# Minibinder variants against a 4a-hydroxytetrahydrobiopterin dehydratase

The target was 4a-hydroxytetrahydrobiopterin dehydratase from Digenea. Its binding site comprised a helix bearing hydrophobic and charged side chains, a neighbouring strand, and a stretch near the N-terminus.

Target sequence: MALRSNFPRYLISWRSFPPLVEYSTKVKKLKMLPLSVEERDRFLTPLLQPHSWQTYSEHRSGDAIRRSLTFKNFDDAFEFMKDVAVKAKEMNHHPEWFNVYNKVDVVLTTHDAGGLSKRDIELATFINEAATKHGVKQP

The binder was an 80-residue minibinder with a helix and four strands.

Starting sequence: SPASEQEIEERGNSLYAVMRYRLGDARAFRALLDEFFDRAARISQARGLGVRIFLEEILEEEEDGRPFVVIRWRINFEDQ

Here is the predicted structure of the unmutated complex.
């Protein structure tokens, strides 16, 4: 798989244990359904607000949402990202994200669903809460 | 093997981590995450580069009947 081929070999060899790929079959995988039309209207549309989440159809999945966040400073942006990483781990669902100084761009989609799923809705909702907690700036 | 451990390696324009900790040990996970993200933050600040964060893989493994979580991370440093 493309993601596994990018992992450096000597990190694996340093530990003298089997390649991590061999253990991936034991990770619990939840079947992820794409959002239905009704679910999009009910759950996605309320997230699509000015200066908040926006549709991001240019993403390689064709079906993603993106939010650009600006914080007071670098430290607040990074503390925000740490909180999101903890939640993402709990959900076994992870964003694509980019940080420069006090700015964070987050993209959400669900690979196993071929686009947006309820997992993206849950994580987007948490990200909104975490952003407020860390003092995200209003435009 | 220890209850938690991490190896962090910079290669090219990326920082890689392999973290390993006891299943369910949220404090260990947070400590390893802080170590990795703080190191990436220092590099980002020192070089004036943005970062992209990828969680490459999450696995469970067992050692002597004790379950562990293994997480592979990659952070790419990129021009702004």
């Amino acid at each position: 798989m493309a993601l596994r081929s990018n992992f450096p070999r000597y990190l694996i060899s340093w530990r003298s244990f089997p390649p991590l790929v061999e253990y991936s079959t034991k990770v619990k995988k939840l079947k992820m359904l794409p959002l239905s039309v009704e679910e999009r209207d009910r759950f996605l549309t309320p997230l699509l607000q000015p200066h908040s989440w926006q549709t991001y159809s240019e993403h390689r999945s064709g079906d993603a949402i993106r939010r650009s966040l600006t914080f007071k400073n670098f430290d607040d942006a990074f503390e925000f990202m740490k909180d999101v990483a903890v939640k993402a781990k709990e959900m076994n669902h992870h964003p694509e994200w980019f940080n420069v100084y006090n700015k964070v761009d987050v993209v959400l989609t669900t690979h196993d669903a071929g686009g947006l799923s309820k997992r993206d809705i849950e994580l987007a909702t948490f990200i909104n809460e975490a952003a407020t907690k860390h003092g995200v700036k209003q435009p | 093997s220890p209850a938690s451990e991490q190896e962090i390696e910079e290669r090219g324009n990326s920082l890689y981590a392999v973290m390993r900790y006891r299943l369910g040990d949220a404090r260990a996970f947070r400590a390893l995450l802080d170590e990795f993200f703080d190191r990436a933050a220092r590099i980002s600040q020192a070089r004036g580069l943005g970062v992209r964060i990828f969680l490459e893989e999450i696995l469970e493994e067992e050692e002597d009947g004790r379950p562990f979580v293994v997480i592979r991370w990659r952070i790419n440093f990129e021009d702004q």

All structures were predicted, and the binding outcomes were computed from them rather than measured. Each step edited the baseline, meaning the best binder so far, and only improvements were carried forward.

## The binder's strands and the target's N-terminal stretch

Step 1. When Leu59Lys was introduced into the baseline, predicted binding held steady. Leu59, in the binder's third strand, had rested against target Leu20 and Ser24, whereas lysine found no lasting partner and the binder moved. The leucine's contacts therefore seemed dispensable.

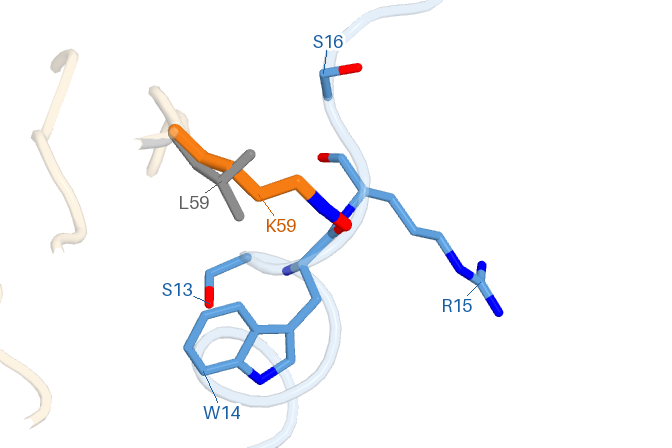
Leu59Lys near target Trp14 and Arg15, with the old binder laid onto the new pose, the old side chain gray, the new one orange and target residues blue. Throughout, dashed lines are the polar contacts of just the one model drawn; some don't hold up in repeat predictions, and the text doesn't count them.

Step 2. Ala17Thr, in the second strand, brought a predicted loss in complex formation. Alanine had only grazed target Phe7, and the threonine variant could not be placed reliably on the target. The larger, branched side chain may have fitted poorly within the binder.

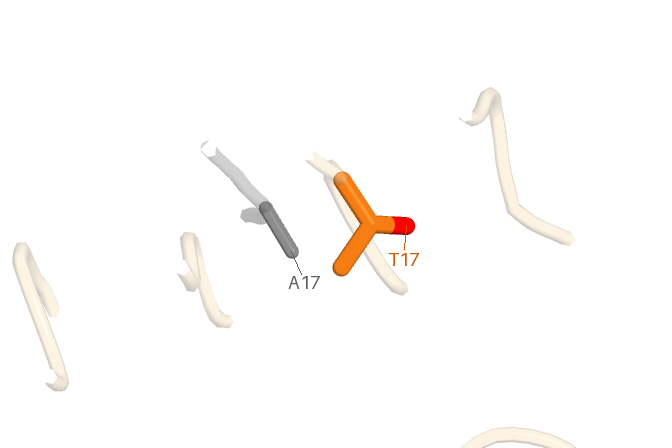
Ala17Thr, with no target residue near enough to draw.

Step 3. Val18Asp against the baseline was a tie in modelled binding. This second-strand valine had leaned on target Phe7. With aspartate there was no dependable pose, so the tie was weak evidence that a charge suited the position.

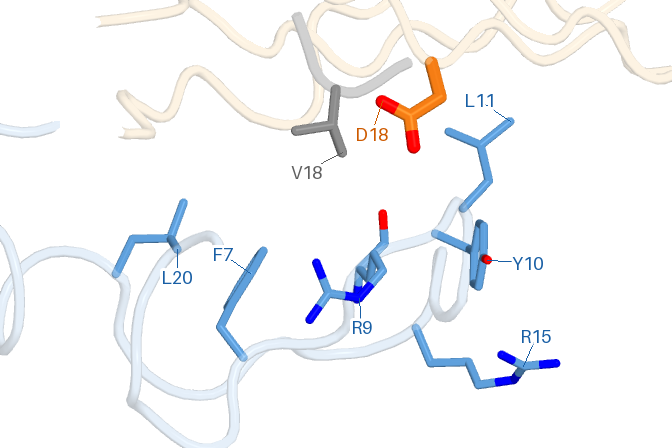
Val18Asp among target residues including Phe7, Arg9 and Arg15.

Step 4. Were the binder to take on Glu9Ile, the expected result would be no change in binding. Glu9, in the first strand, had hydrogen-bonded to target Tyr10 and lain against Tyr10 and Leu11. Isoleucine kept none of this, but the binder shifted, and new contacts such as binder Ile53 with target Met81 may have compensated.

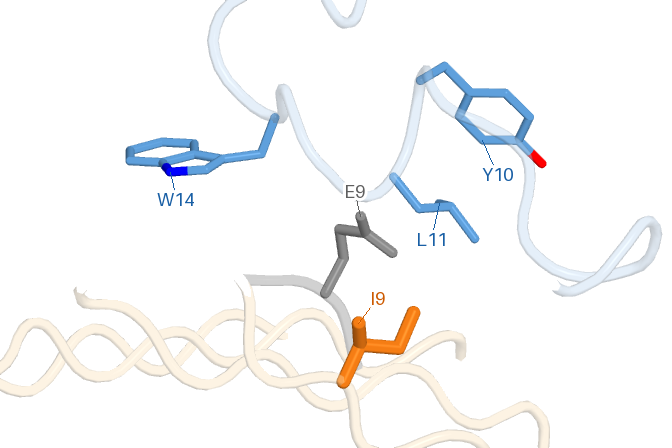
Glu9Ile beside target Tyr10, Leu11 and Trp14.

## The binder's helix and sheet

Step 5. The Leu33Gly and Ala41Leu double mutant was predicted to bind less avidly than the baseline. On the binder's helix, Leu33 had met target Lys82 and Ala85, while Ala41 sat against target Phe74 and Phe78. The variant had no reliable placement. Glycine could have loosened the helix, or leucine could have crowded the aromatic rings, but the effects were not separated.

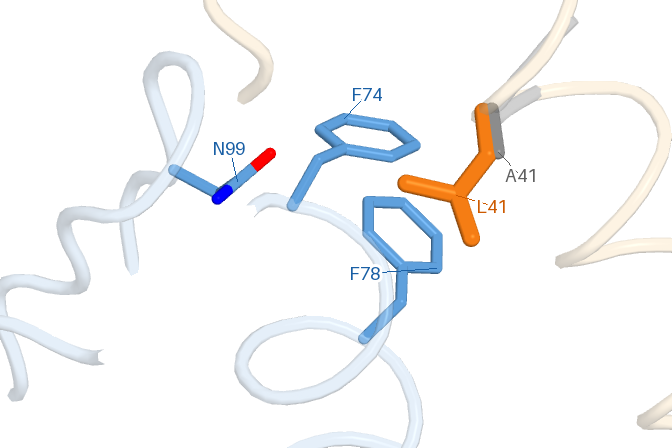
Ala41Leu laid onto the earlier design's pose, near target Phe74, Phe78 and Asn99.

Step 6. When Glu7Val was introduced, predicted binding improved greatly, and the variant became the baseline. The first-strand glutamate had lain against target Trp14; in the shifted pose, valine met target Pro8. A small, uncharged side chain that favors strands plausibly suited these nonpolar surroundings better.

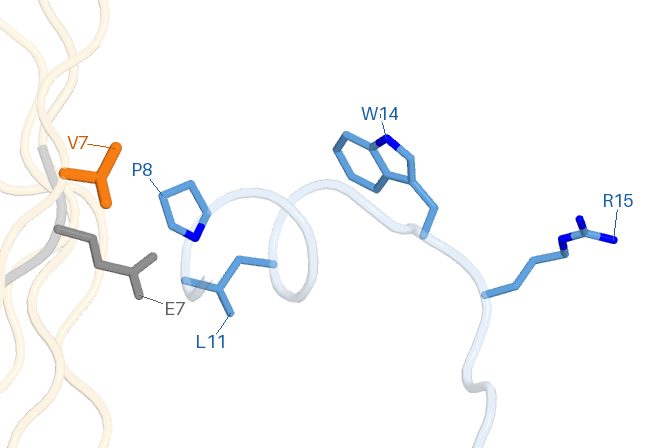
Glu7Val with target Pro8, Leu11, Trp14 and Arg15.

Step 7. Met19Leu with Leu55Ile produced a large computed loss in complex formation. Binder position 19, in the second strand, had no persistent target contact before or after, and position 55, in the third, touched target His94 either way. The pose changed, bringing binder Tyr16 to target Phe17, but the contacts did not explain the loss.

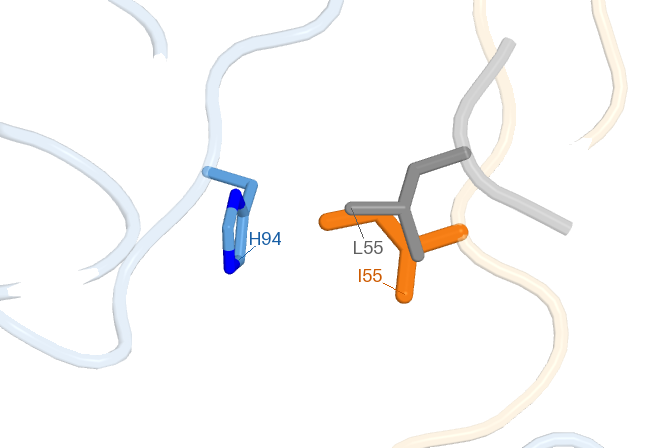
Leu55Ile next to target His94.

Step 8. Glu63Asp against the baseline left the baseline far ahead in predicted binding. Neither third-strand side chain engaged the target steadily. As the binder shifted, it gained some contacts but lost others, including the salt bridge from its Arg30 to target Asp83. Aspartate is less suited to strands than glutamate, which may have mattered indirectly.

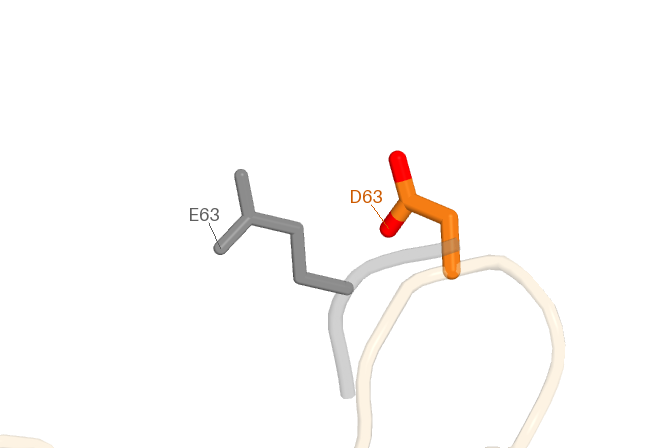
Glu63Asp, with the old binder laid onto the new pose and no target residue within drawing range.

## Around the strand pairing and the target's helix

Step 9. Were Ile53Pro added, the predictions indicated, binding would improve greatly, and this edit was carried forward. Both third-strand residues lay against target Trp97. In the new pose, binder Tyr21 hydrogen-bonded to target Lys89 and binder Arg72 reached target Leu20, although binder Arg30 lost its salt bridge to target Asp83. Proline's rigid ring may have held the strand in a shape that fitted the target.

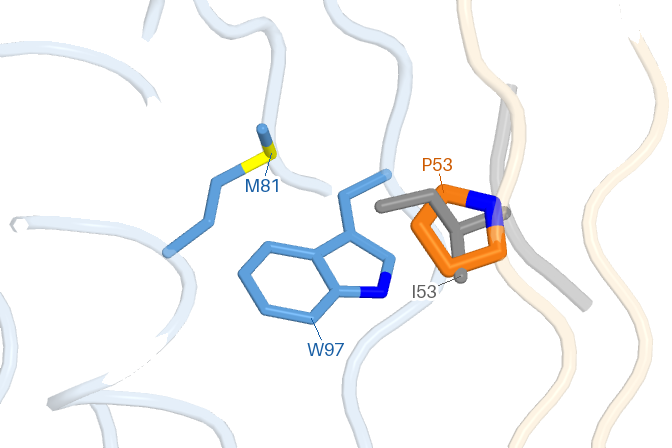
Ile53Pro with target Met81 and Trp97.

Step 10. The Val51Ala mutant was expected to bind far less avidly than the baseline. Binder Val51 had pressed its side chain against target Phe78 while its backbone hydrogen-bonded to that of target Asn99. Alanine gave no trustworthy pose. Since alanine can make the same backbone bond, valine's bulk or its preference for strands probably supported the pairing.

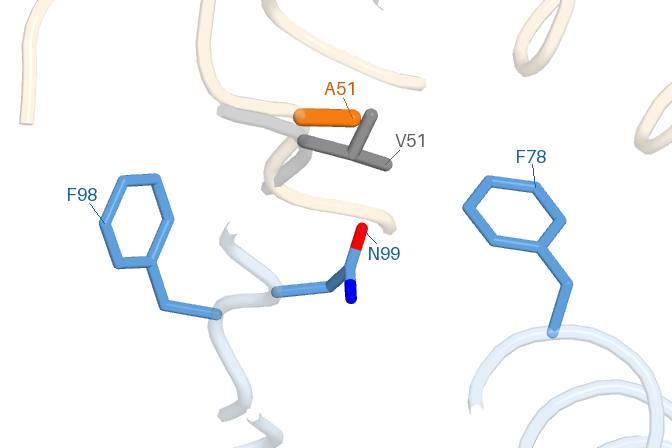
Val51Ala laid onto the earlier design's pose, beside target Phe78, Phe98 and Asn99.

Step 11. When Leu33Lys was introduced into the binder's helix, modelled binding declined sharply. Leucine had covered target Lys82 and Ala85, and the variant could not be positioned with confidence. The edit likely spoiled a nonpolar contact and set a positive charge beside the target's own lysine.

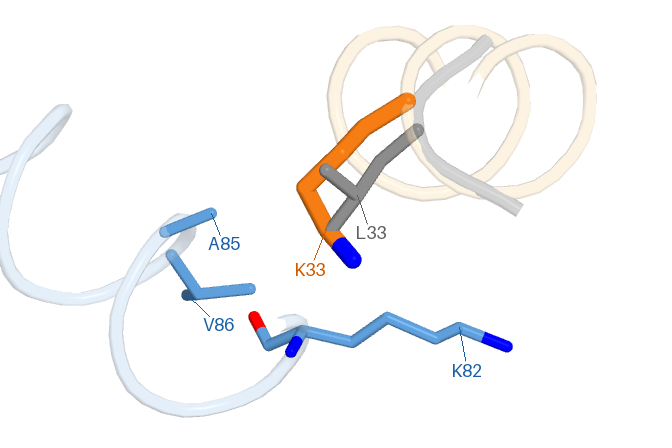
Leu33Lys laid onto the earlier design's pose, facing target Lys82, Ala85 and Val86.

Step 12. The predicted consequence of Arg72Phe was a large loss in complex formation. This fourth-strand arginine had lain along target Phe17 and Leu20 and hydrogen-bonded to the backbone of target Pro18. Phenylalanine settled among target Tyr10, Trp14 and Phe17 in an altered pose. Aromatic packing apparently could not replace arginine's reach and polar tip.

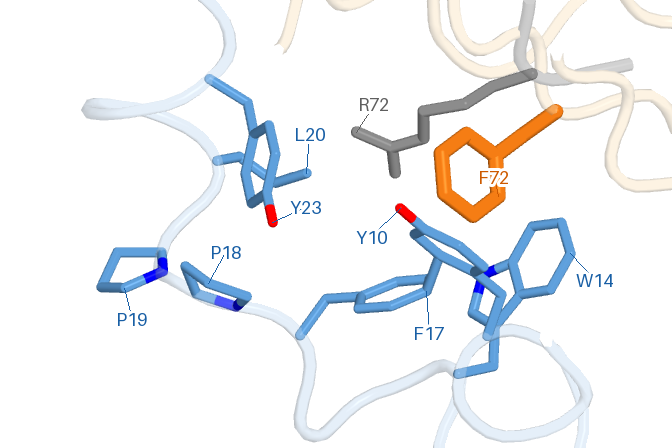
Arg72Phe among target residues including Tyr10, Trp14, Phe17, Pro18 and Leu20.

Step 13. Val51Leu with Pro53Ile, compared with the baseline, gave the baseline a wide predicted advantage. The old residues had contacted target Phe78, Asn99 and Trp97, and the variant lacked a credible pose. Restoring isoleucine undid step 9 and could have explained much of the decline, so the leucine's own effect remained unknown.

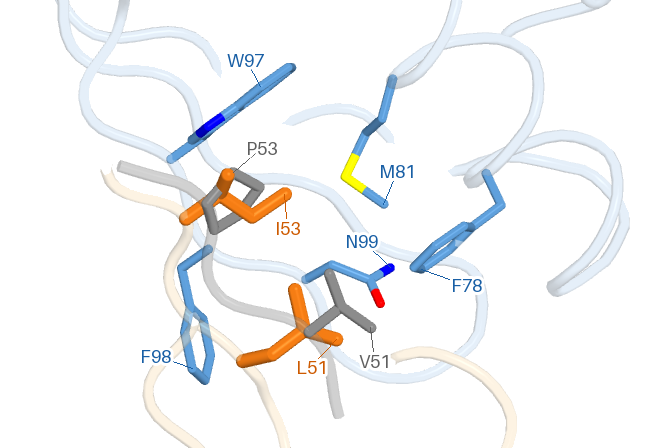
Val51Leu and Pro53Ile with target Phe78, Met81, Trp97, Phe98 and Asn99.

Step 14. Were the binder to adopt Ser44Arg, the computed result would be a severe loss of binding. The small helix serine had sat against target Phe74, and with arginine the complex became uncertain. There was probably too little room for a long, charged side chain beside that ring.

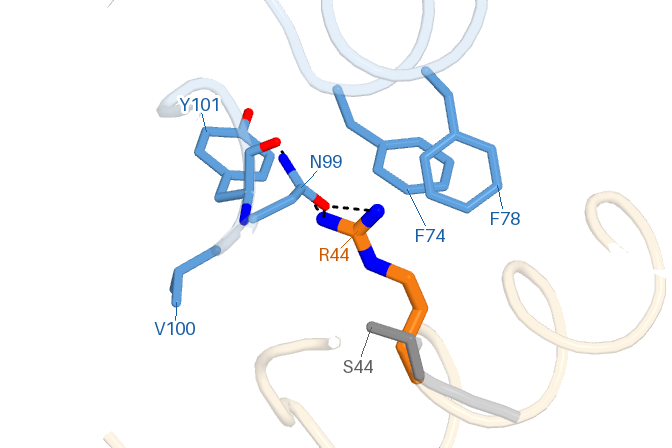
Ser44Arg near target Phe74, Phe78 and Tyr101.

## The edges of the interface

Step 15. The Ile71Val and Asp79Pro double mutant was predicted to bind more avidly, and it became the baseline. In the fourth strand, Val71 touched target Lys89, where isoleucine had made no steady contact in the preceding baseline. Binder loop position 79 only brushed target Phe98 before and after. The shifted pose added a backbone hydrogen bond from binder Pro53 to target Trp97 and restored the salt bridge between binder Arg30 and target Asp83. Neither edit could be credited alone.

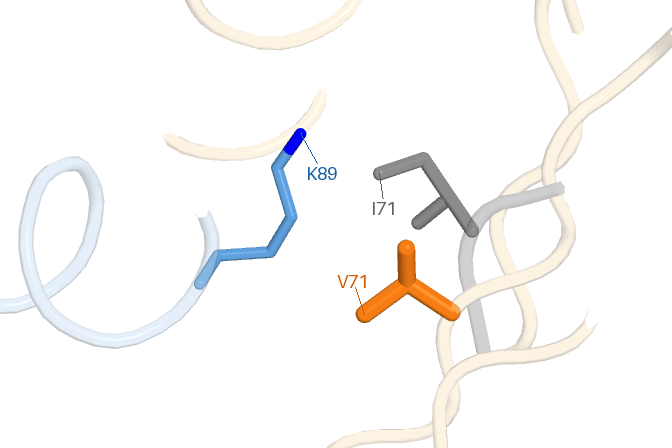
Ile71Val beside target Lys89.

Step 16. When Tyr16Leu was introduced, predicted binding stayed level. Leucine took over the second-strand tyrosine's contact with target Trp14, suggesting that neither the ring nor its hydroxyl was needed.

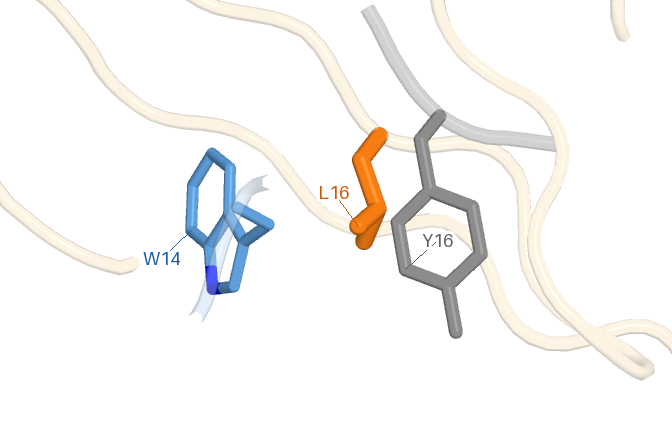
Tyr16Leu next to target Trp14.

Step 17. Tyr16Val made no appreciable difference to modelled complex formation. Unlike tyrosine and leucine, the shorter valine did not stay in touch with target Trp14, so that contact itself appeared to contribute little. The baseline kept Tyr16.

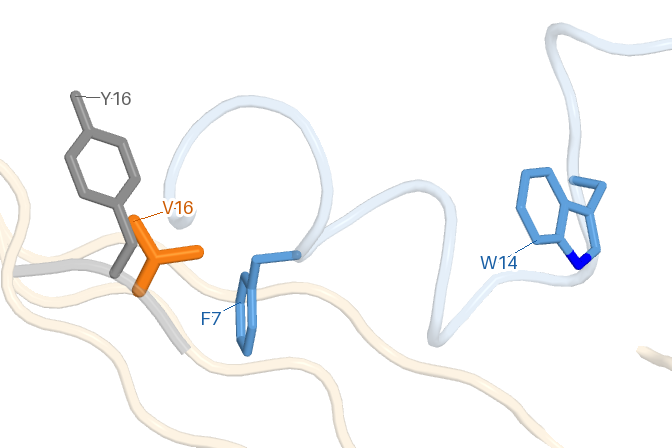
Tyr16Val with target Phe7 and Trp14.

Step 18. Gln45Trp against the baseline came out strongly in the baseline's favor for predicted binding. The helix glutamine had touched target Phe74, and tryptophan reached target Tyr101 as well. However, the binder moved and lost the backbone hydrogen bond between its Glu60 and target Thr25. The bulky ring may have gained local packing at the expense of the overall fit.

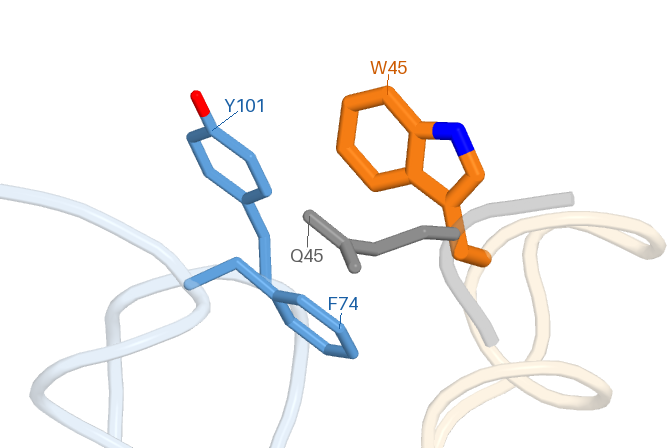
Gln45Trp beside target Phe74 and Tyr101.

Step 19. Were the binder to take on Val7Phe, the expected result would be weaker binding. By this stage binder Val7 had no lasting target contact, and phenylalanine made none either. The pose shifted, separating binder Phe37 from target Ala85 and breaking the hydrogen bond from binder Pro53 to target Trp97. Position 7 may thus have acted through the shape or seating of the sheet.

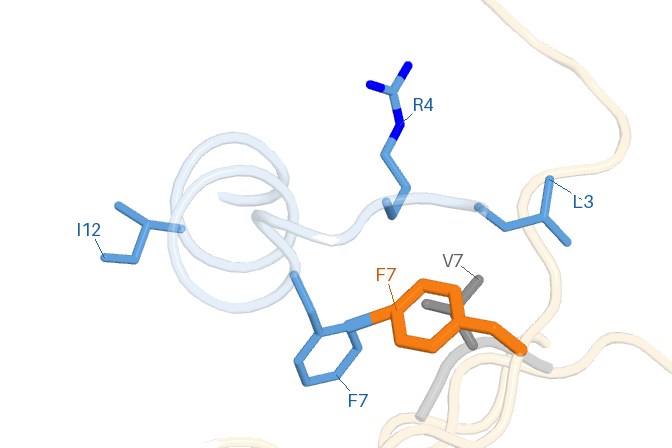
Binder Val7Phe with target Leu3, Arg4, Phe7 and Ile12.

## The whole interface

The best design came from step 15 and carried Glu7Val, Ile53Pro, Ile71Val and Asp79Pro. Its predicted binding was far better than that of the start, and its interface was modelled with confidence.

Final sequence: SPASEQVIEERGNSLYAVMRYRLGDARAFRALLDEFFDRAARISQARGLGVRPFLEEILEEEEDGRPFVVVRWRINFEPQ

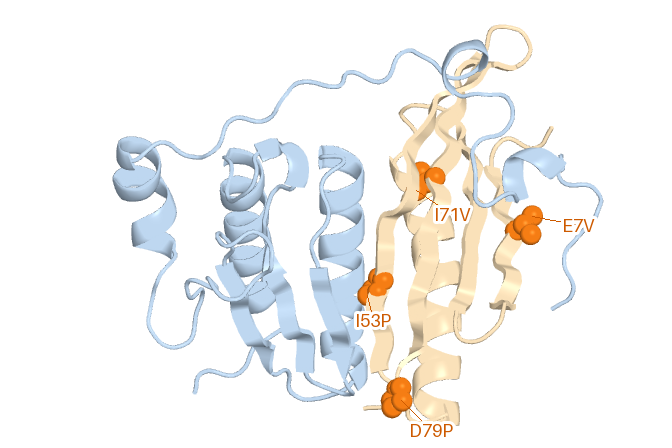
The final complex, with the target pale blue, the binder pale orange and side chains that differ from the start as orange spheres.

The predictions favored a binder helix that laid nonpolar side chains along the target's helix, with binder Phe29, Leu33, Phe37 and Ala41 spanning target Phe74 to Lys89. Beside them, binder Asp34 and Asp38 paired with target Lys82, and binder Arg30 with target Asp83. Of these binder residues, only Leu33 was edited alone, and leucine was strongly preferred to lysine. Near target Phe74, the modestly sized binder Ser44 and Gln45 were favored over bulkier replacements.

Along the target's strand, the predictions favored valine at binder position 51 and proline at 53, with backbone hydrogen bonds to target Asn99 and Trp97. Elsewhere in the binder they preferred valine at 7, alanine at 17, glutamate at 63, arginine at 72, and Val71 together with Pro79, while positions 9, 16 and 59 tolerated the edits tried. They argued against charge at 33, trimming at 51, arginine at 44, and large aromatic rings at 7, 45 or 72, even where such a ring added local contacts.